The site on this RNA methyltransferase from Actinomycetota poses a problem of mixed chemistry. Its helices and loops set nonpolar side chains among polar and charged ones, and a binder must fit their shape while compensating for any hydrogen bonds to water that it displaces. Every structure and effect on binding described here is a computed, presumably reasonable guess rather than a measurement.

Target sequence: MSRNVEPPTSVRSARVSAVRALAKKSERITTGQFIAEGIQSVREALTYEPGSISELYATGAMISQHPILSGAVEIADEVLAAMCDTKSPQGVIAVCHLPNISLSSLNATQGRVAILSNVRDPGNAGTIIRSADAFDFDAVLFVEDSVDPWSPKVVRSATGSHWHLPVTYGVSLSDAISWAHSQKCEVIAADLSGEDLLSTPTRAAWLFGNEAWGLSPAELSQADRTFRIPMNGRAESLNLATAAGIVFFLASQAR

Starting minibinder, 65 residues: MSEYSKRIVHGSAAAYYAKIGDSKRARYYFEKADSFPKDDPLFLFILNKFTPEEREELKRKYGER

Modelled complex:
Amino acid sequence: MSRNVEPPTSVRSARVSAVRALAKKSERITTGQFIAEGIQSVREALTYEPGSISELYATGAMISQHPILSGAVEIADEVLAAMCDTKSPQGVIAVCHLPNISLSSLNATQGRVAILSNVRDPGNAGTIIRSADAFDFDAVLFVEDSVDPWSPKVVRSATGSHWHLPVTYGVSLSDAISWAHSQKCEVIAADLSGEDLLSTPTRAAWLFGNEAWGLSPAELSQADRTFRIPMNGRAESLNLATAAGIVFFLASQAR
Amino acid sequence: MSEYSKRIVHGSAAAYYAKIGDSKRARYYFEKADSFPKDDPLFLFILNKFTPEEREELKRKYGER
Repeated sequence: MSRNVEPPTSVRSARVSAVRALAKKSERITTGQFIAEGIQSVREALTYEPGSISELYATGAMISQHPILSGAVEIADEVLAAMCDTKSPQGVIAVCHLPNISLSSLNATQGRVAILSNVRDPGNAGTIIRSADAFDFDAVLFVEDSVDPWSPKVVRSATGSHWHLPVTYGVSLSDAISWAHSQKCEVIAADLSGEDLLSTPTRAAWLFGNEAWGLSPAELSQADRTFRIPMNGRAESLNLATAAGIVFFLASQAR
Repeated sequence: MSEYSKRIVHGSAAAYYAKIGDSKRARYYFEKADSFPKDDPLFLFILNKFTPEEREELKRKYGER
């Protein structure tokens, strides 16, 4: 056990304020860091990228319950809660270095890619990342004015999937489409006027739009074609993440 | 396959079949998913495609507490 670590003892400490500030995108960009909250995310960080962890804090109860946290700096419950971006902290938080992922470094080996344009809800974003992970997708690309997938809410909602597949942001839709074509993927956009999705190509980048507005005509015009999830004869709205899960299931059935 | 992956994979299949009105396959895959958190969007979507009686049965058997 290192005796050189000086854990913060006050919710007002500068270290707590610095960790809390990572809830802001500008601070994540400036520091090159993000936070992973909760045991699922922290376990994945420790398992897959232990060298990316610059700080690891946990409550005594969490350290006792989870041997993988034996190297964590123990802090009081209220100090840890002050670091977290959630109303229900799980008693563990890691400060991690942001990965440096560029389109030029990515390969769509399996031909399964998700492109999310102007997706704004952190819960939807996190759930879609989890689903892409579960269906063995090559990457999830956040384009245009989408939520930052490295925000605490998205990382928490994706429950460790950030460590299983590439998640990028800060790329234009046109660049993402050009990349998808370079990977021999057809770009297929979700649209209410699209064809029913009865089968899927073996190599596709699935393009989803904003939760309220969908994809603009300009965005749709950049896709190779459009699709619609089949209906049972009753008009209904789908949560974006549910729609993505259905599409990803169908994509996983392609030969 | 992890517990999370199994639930997502089978739950997504269940949602697809529920969406297209194939209640037999929807139920089959729902049961293979084993369980869902009660607020899971897939769980809520699938349940809304069943009758009220079936919905209560599935919540009792497969809803997490």

The binder meets the site with its first and third helices. Each round modifies the best design so far, called the reference, and is compared with it.

## Round 1: S12D, A13G, K19E, L42E

Together, S12D, A13G, K19E and L42E give a predicted loss. In the reference, binder S12 lies against target F135 and G245, A13 against target F249, K19 along the target's I229–N232 loop, and L42 on target T242. The variant cannot be placed reliably. Burying new carboxylates or loosening the helix with glycine could be costly, but no replacement can be singled out.

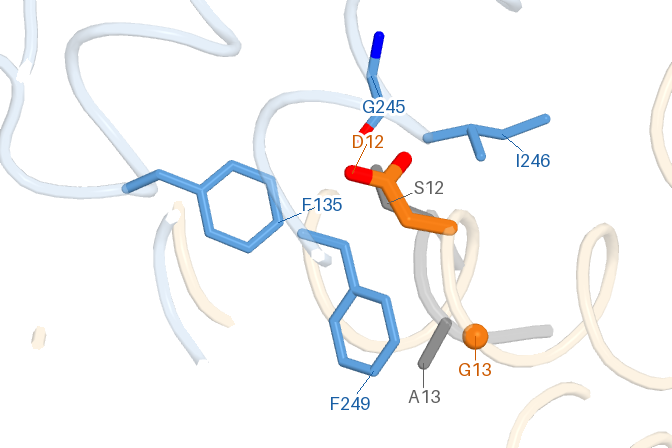
S12D and A13G overlaid on the reference pose near target F135, G245 and F249, with old side chains gray, new ones orange and target residues blue. Here and below, any dashes link polar atoms that lie close in one sampled model; only those that persist from model to model count as bonds in the text.

## Round 2: S12E

S12E alone is predicted to impair binding. The small serine fits against target F135 and G245, whereas glutamate leaves the binder's position uncertain. This largely nonpolar spot probably offers too little room or water for a long, charged side chain.

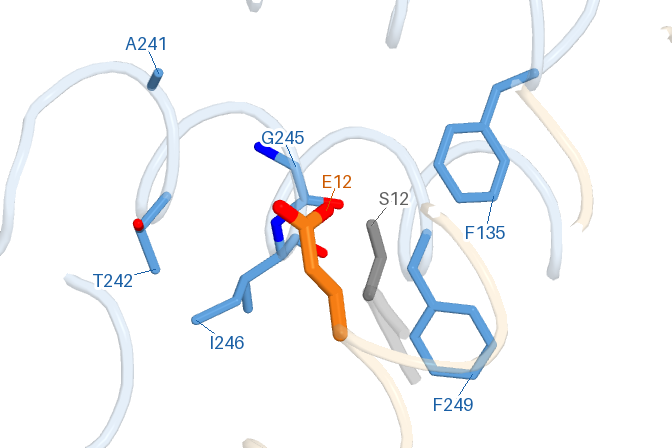
S12E overlaid on the reference pose among target F135, T242, G245 and I246.

## Round 3: K19A

K19A brings a large predicted gain and is carried forward. Alanine gives up lysine's contacts with target I229, P230 and M231 but keeps the backbone-to-backbone hydrogen bond with target N232. Binder F45 now reaches target M231, and binder L42 exchanges its packing against target T242 for a backbone hydrogen bond. Removing the long, charged chain may let the third helix settle better.

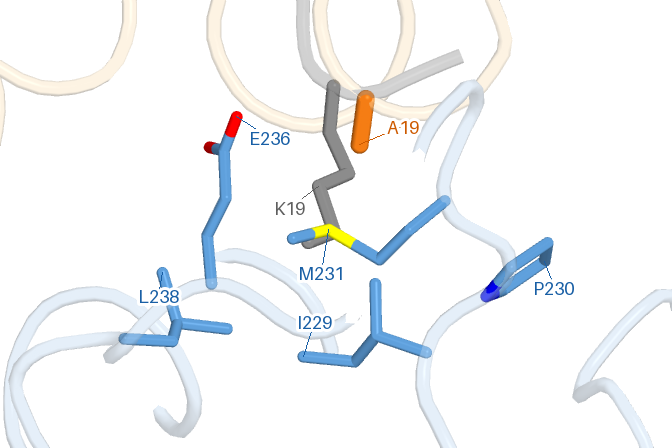
K19A beside target I229, P230 and M231.

## Round 4: S12L

With S12L, the modelled interaction gets much weaker. No dependable arrangement replaces serine's fit against target F135 and G245. Leucine is nonpolar, so charge cannot be the whole difficulty here. Bulk is the likelier common cause: a glycine such as target G245 lets a neighboring helix approach closely, leaving little space between them.

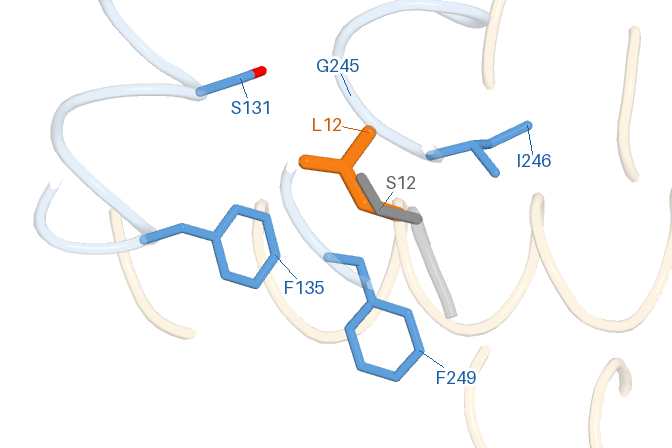
S12L among target S131, F135, G245 and I246.

## Round 5: K6R, I8F, S12V, D34Y

The combination K6R, I8F, S12V and D34Y is predicted to be strongly deleterious. Binder K6 and D34 have no stable target partners, while I8 rests on target R130, S131 and A134. Crowding at binder positions 8 and 12 is plausible, although the variant's placement is too uncertain to show it.

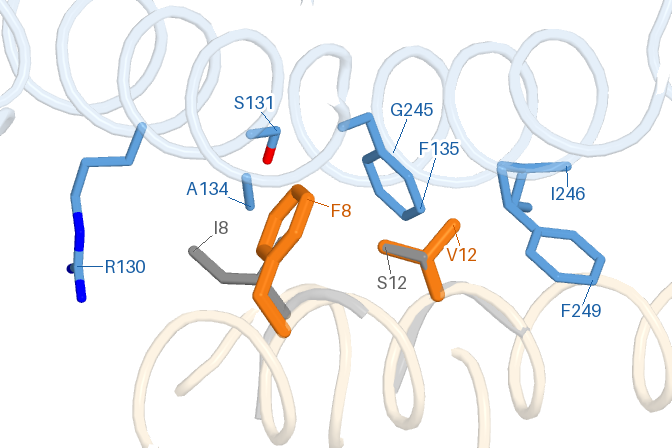
S12V and I8F superimposed on the reference pose near target R130, A134, F135 and G245.

## Round 6: F45E

F45E produces a large predicted loss. From the third helix, the phenyl ring spans target M231, L238 and T242, of which glutamate retains only T242. Binder P41 also parts from target N239. A carboxylate seems a poor substitute for a broad nonpolar face against methionine and leucine.

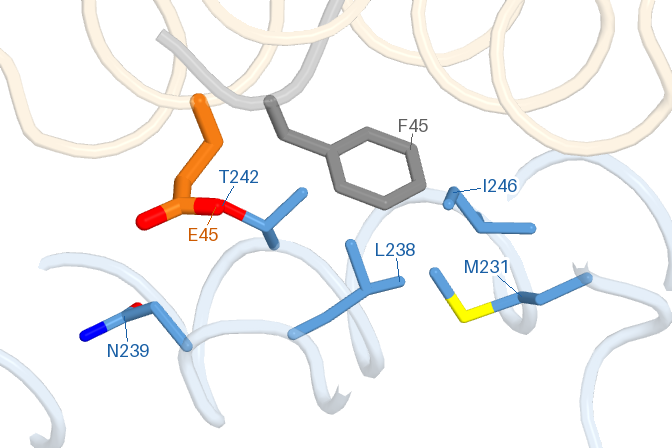
F45E facing target M231, L238 and T242.

## Round 7: I20V

I20V is predicted to be neutral, and the reference keeps isoleucine. Both side chains touch target P230, suggesting that the extra carbon matters little. Elsewhere, a hydrogen bond forms between binder N48 and target E236, while the one from binder L42 to target T242 disappears.

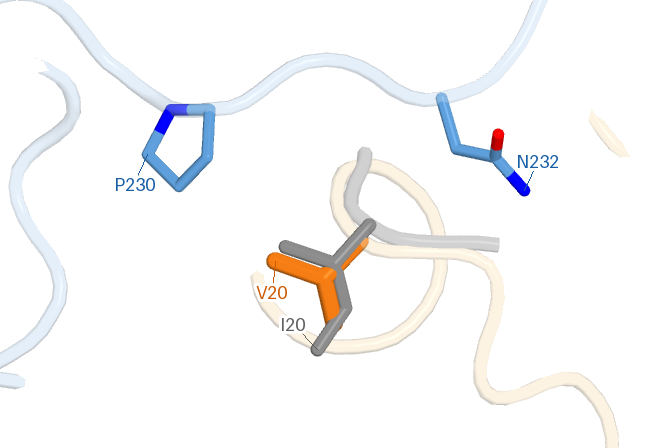
I20V next to target P230 and N232.

## Round 8: A19D

A19D is predicted to impair binding severely. Alanine's backbone hydrogen bonds to that of target N232, but with aspartate no trustworthy complex emerges. Backbone pairing requires a close approach, which may deprive the carboxylate of water. Aspartate also favors helices less than alanine does.

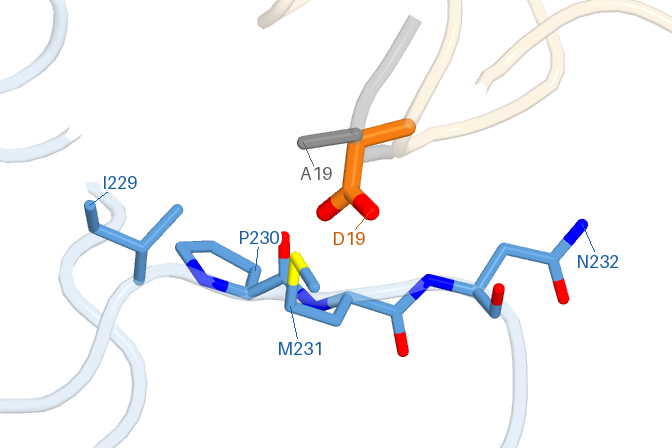
A19D overlaid on the reference pose along target I229, P230, M231 and N232.

## Round 9: Y16Q

A large predicted loss follows Y16Q. The tyrosine, on the first helix, covers target I246, F249 and L250, while the glutamine variant has no well-defined placement. A flexible, polar amide presumably cannot shield this hydrophobic patch as an aromatic ring does.

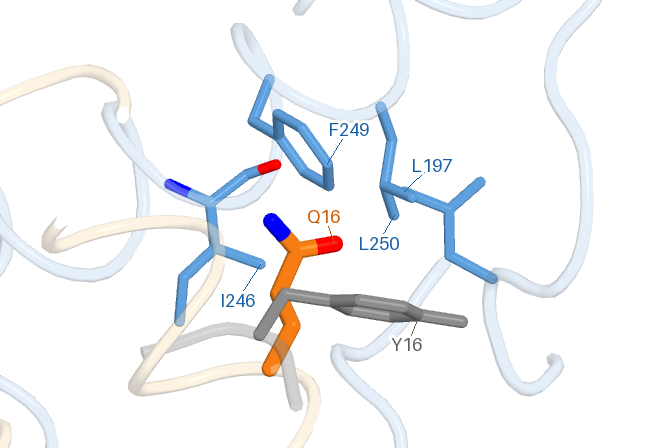
Y16Q superimposed on the reference pose beside target I246, F249 and L250.

## Round 10: I8Y, A15V, Y16V, L42H

Combining I8Y, A15V, Y16V and L42H makes the modelled interaction far weaker. The replacements add bulk near target S131 and I246, remove the ring covering target F249 and L250, and put a polar group near target T242. Any could disturb the fit, and without a reliable structure the contacts cannot say which.

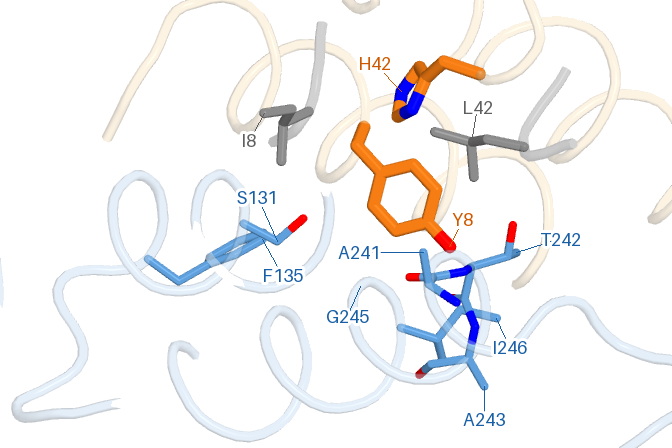
I8Y and L42H overlaid on the reference pose near target S131, F135 and T242.

## Round 11: V9I, I20K, F45H, K49Q

V9I, I20K, F45H and K49Q together are predicted to be highly deleterious. Binder I9 adds contact with target A134, K20 still touches target P230, and Q49 only grazes the surface. H45 hydrogen bonds to target N239 but abandons target M231 and L238. That lost nonpolar cover may outweigh the additions, including a salt bridge from binder D40 to target R130, though the effects cannot be separated.

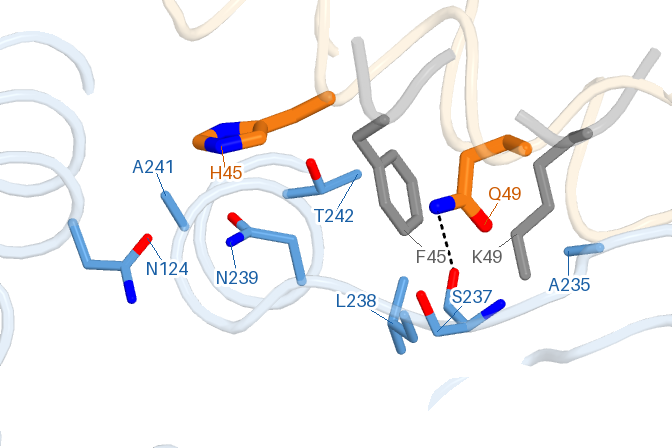
F45H and K49Q near target L238, N239 and T242, with the reference binder overlaid on the new pose.

## Round 12: Y4D

Y4D is predicted to improve binding and joins K19A in the reference. Near the start of the first helix, tyrosine leans on target R130, whereas aspartate forms a salt bridge with it. Binder S5 also gains contact with target A134. The charge pairing apparently outweighs any repulsion from binder R7, which now lies near the same arginine.

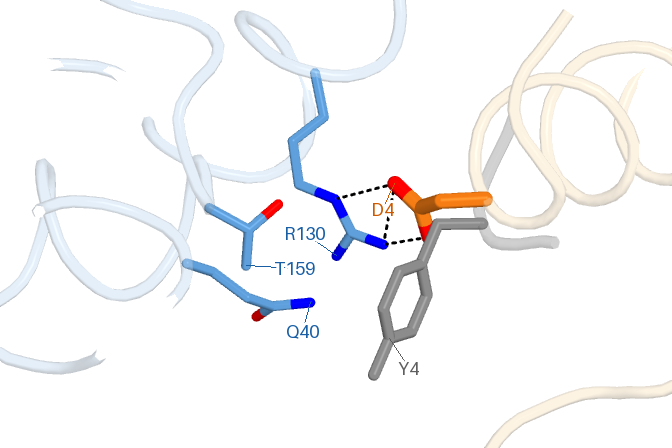
Y4D with target Q40, R130 and T159.

## Round 13: F45H

On its own, F45H causes a large predicted loss. Histidine keeps contact with target L238 but loses target M231 and T242, and binder P41 separates from target N239. Aromatic character alone seems insufficient when the ring is smaller and more polar.

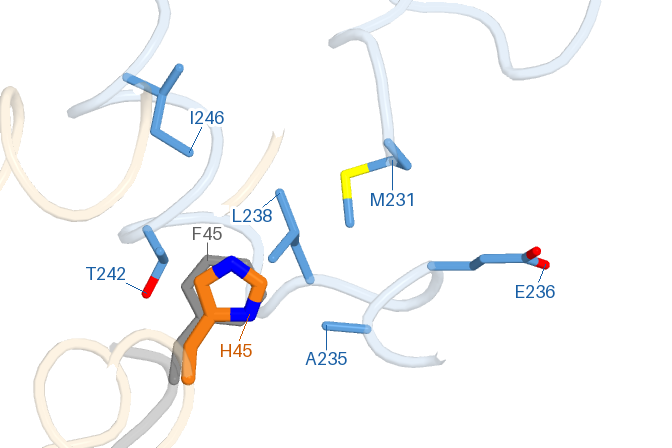
F45H among target M231, L238 and T242.

## Round 14: A13S, P41K, L42V, F45Y

The modelled interaction weakens sharply with A13S, P41K, L42V and F45Y. Binder S13, K41 and V42 still meet target F249, N239 and T242, respectively, but the backbone hydrogen bond to T242 is gone, and binder Y45 misses target M231. Added polarity may contribute, although these modest contact changes do not fully explain so large an effect.

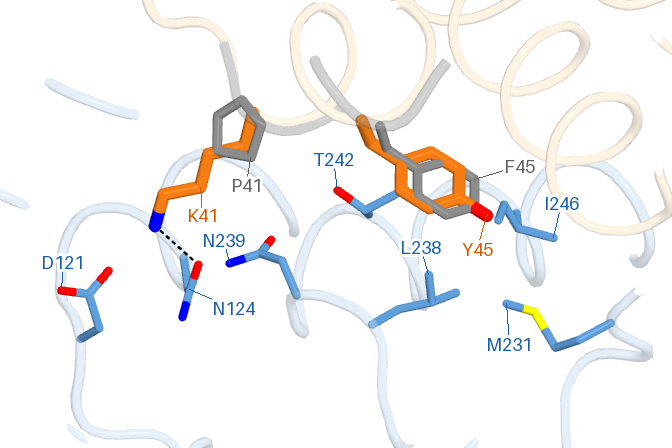
F45Y and P41K near target M231, L238, N239 and T242.

## Round 15: D4Q, I8M, I20Q, F45I

D4Q, I8M, I20Q and F45I jointly yield a large predicted loss. Binder M8 preserves isoleucine's contacts, and Q20 hydrogen bonds to target P230 and N232. However, binder Q4 trades the salt bridge for a hydrogen bond to target T159, and I45 reaches only target T242. Earlier single replacements make these last two changes reasonable suspects.

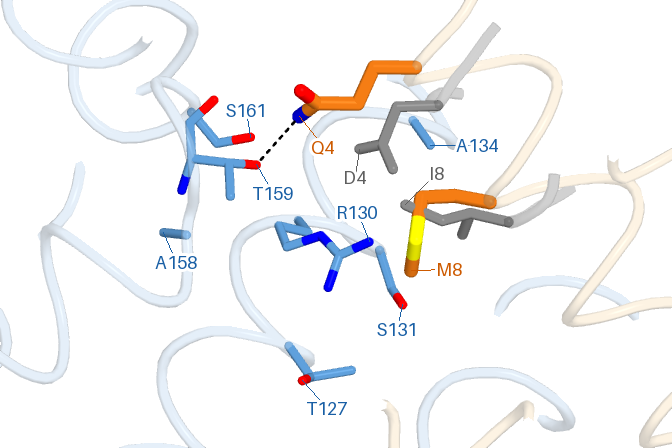
I8M and D4Q beside target R130, S131, A134 and T159.

## Round 16: D4E, Y16H, P41I, L42F

The set D4E, Y16H, P41I and L42F is predicted to impair binding greatly. The new contacts cannot be read with confidence. Binder E4 keeps its negative charge, but H16 offers target I246, F249 and L250 a smaller, more polar ring. That echoes round 9, without excluding the other replacements.

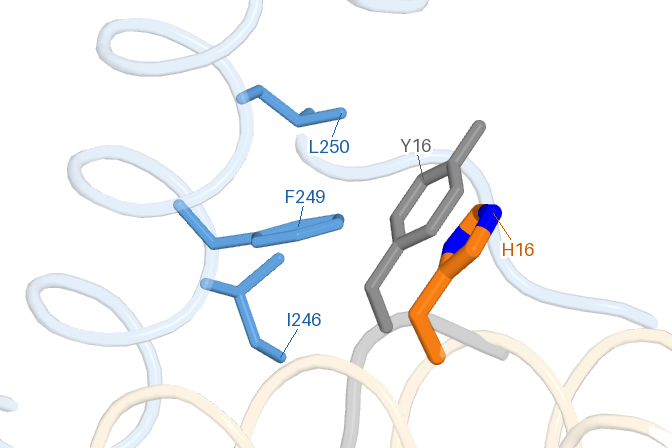
Y16H overlaid on the reference pose against target I246, F249 and L250.

## Round 17: S23K, F30M, L42E, N48S

S23K, F30M, L42E and N48S are predicted to be beneficial as a group, and all are kept. Binder positions 23 and 30, on the second helix, make no lasting target contact, and S48 only brushes target E236. Binder E42 retains leucine's packing and backbone hydrogen bond with target T242, so glutamate, also present in round 1, can be accommodated. Binder R7 moves away from target R130, perhaps easing repulsion, while binder K49 loses a salt bridge to target E236. The contacts leave the source of the gain unclear.

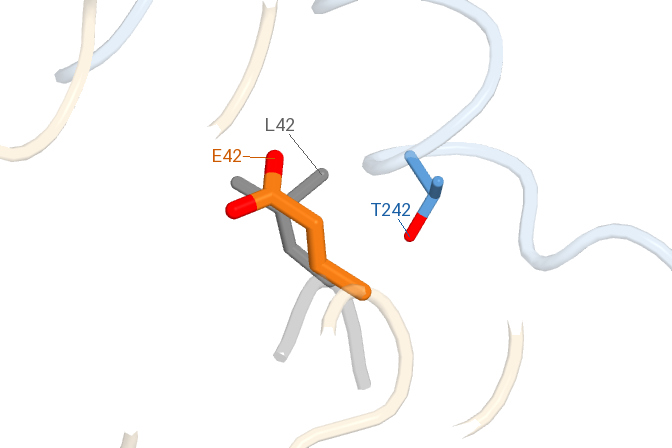
L42E beside target T242.

## What the predictions favor

The best design carries Y4D, K19A, S23K, F30M, L42E and N48S, and is predicted to bind far better than the start.

Final sequence: MSEDSKRIVHGSAAAYYAAIGDKKRARYYMEKADSFPKDDPEFLFILSKFTPEEREELKRKYGER

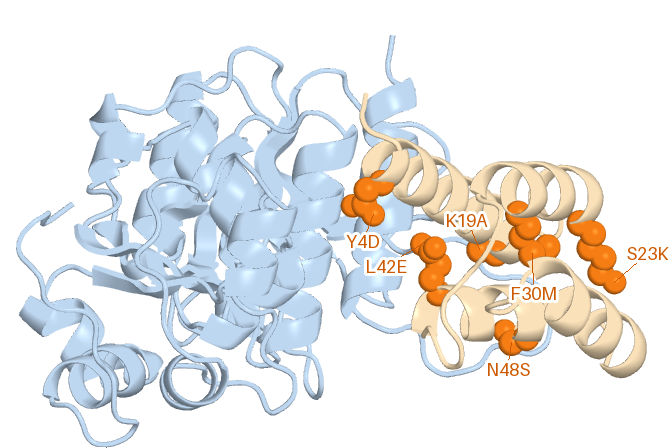
The final complex, with the target pale blue, the binder pale orange and side chains that differ from the start as orange spheres.

The predictions favor a closely fitted, mostly nonpolar interface. On the binder's first helix, I8 and V9 cover the region around target A134, A13 and A15 lie against target F249 and I246, and Y16 spreads a large ring over target I246, F249 and L250. Position 12 does best with a small serine, and position 19 with alanine, its backbone paired with target N232. Either isoleucine or valine at position 20 suits target P230. On the third helix, phenylalanine is preferred at position 45, spanning target M231, L238 and T242.

Charge is favored where it has a partner, as binder D4 has in target R130, and is tolerated at binder position 42. The predictions argue against bulk at position 12, lysine or aspartate at 19, and smaller, more polar substitutes for the rings at 16 and 45.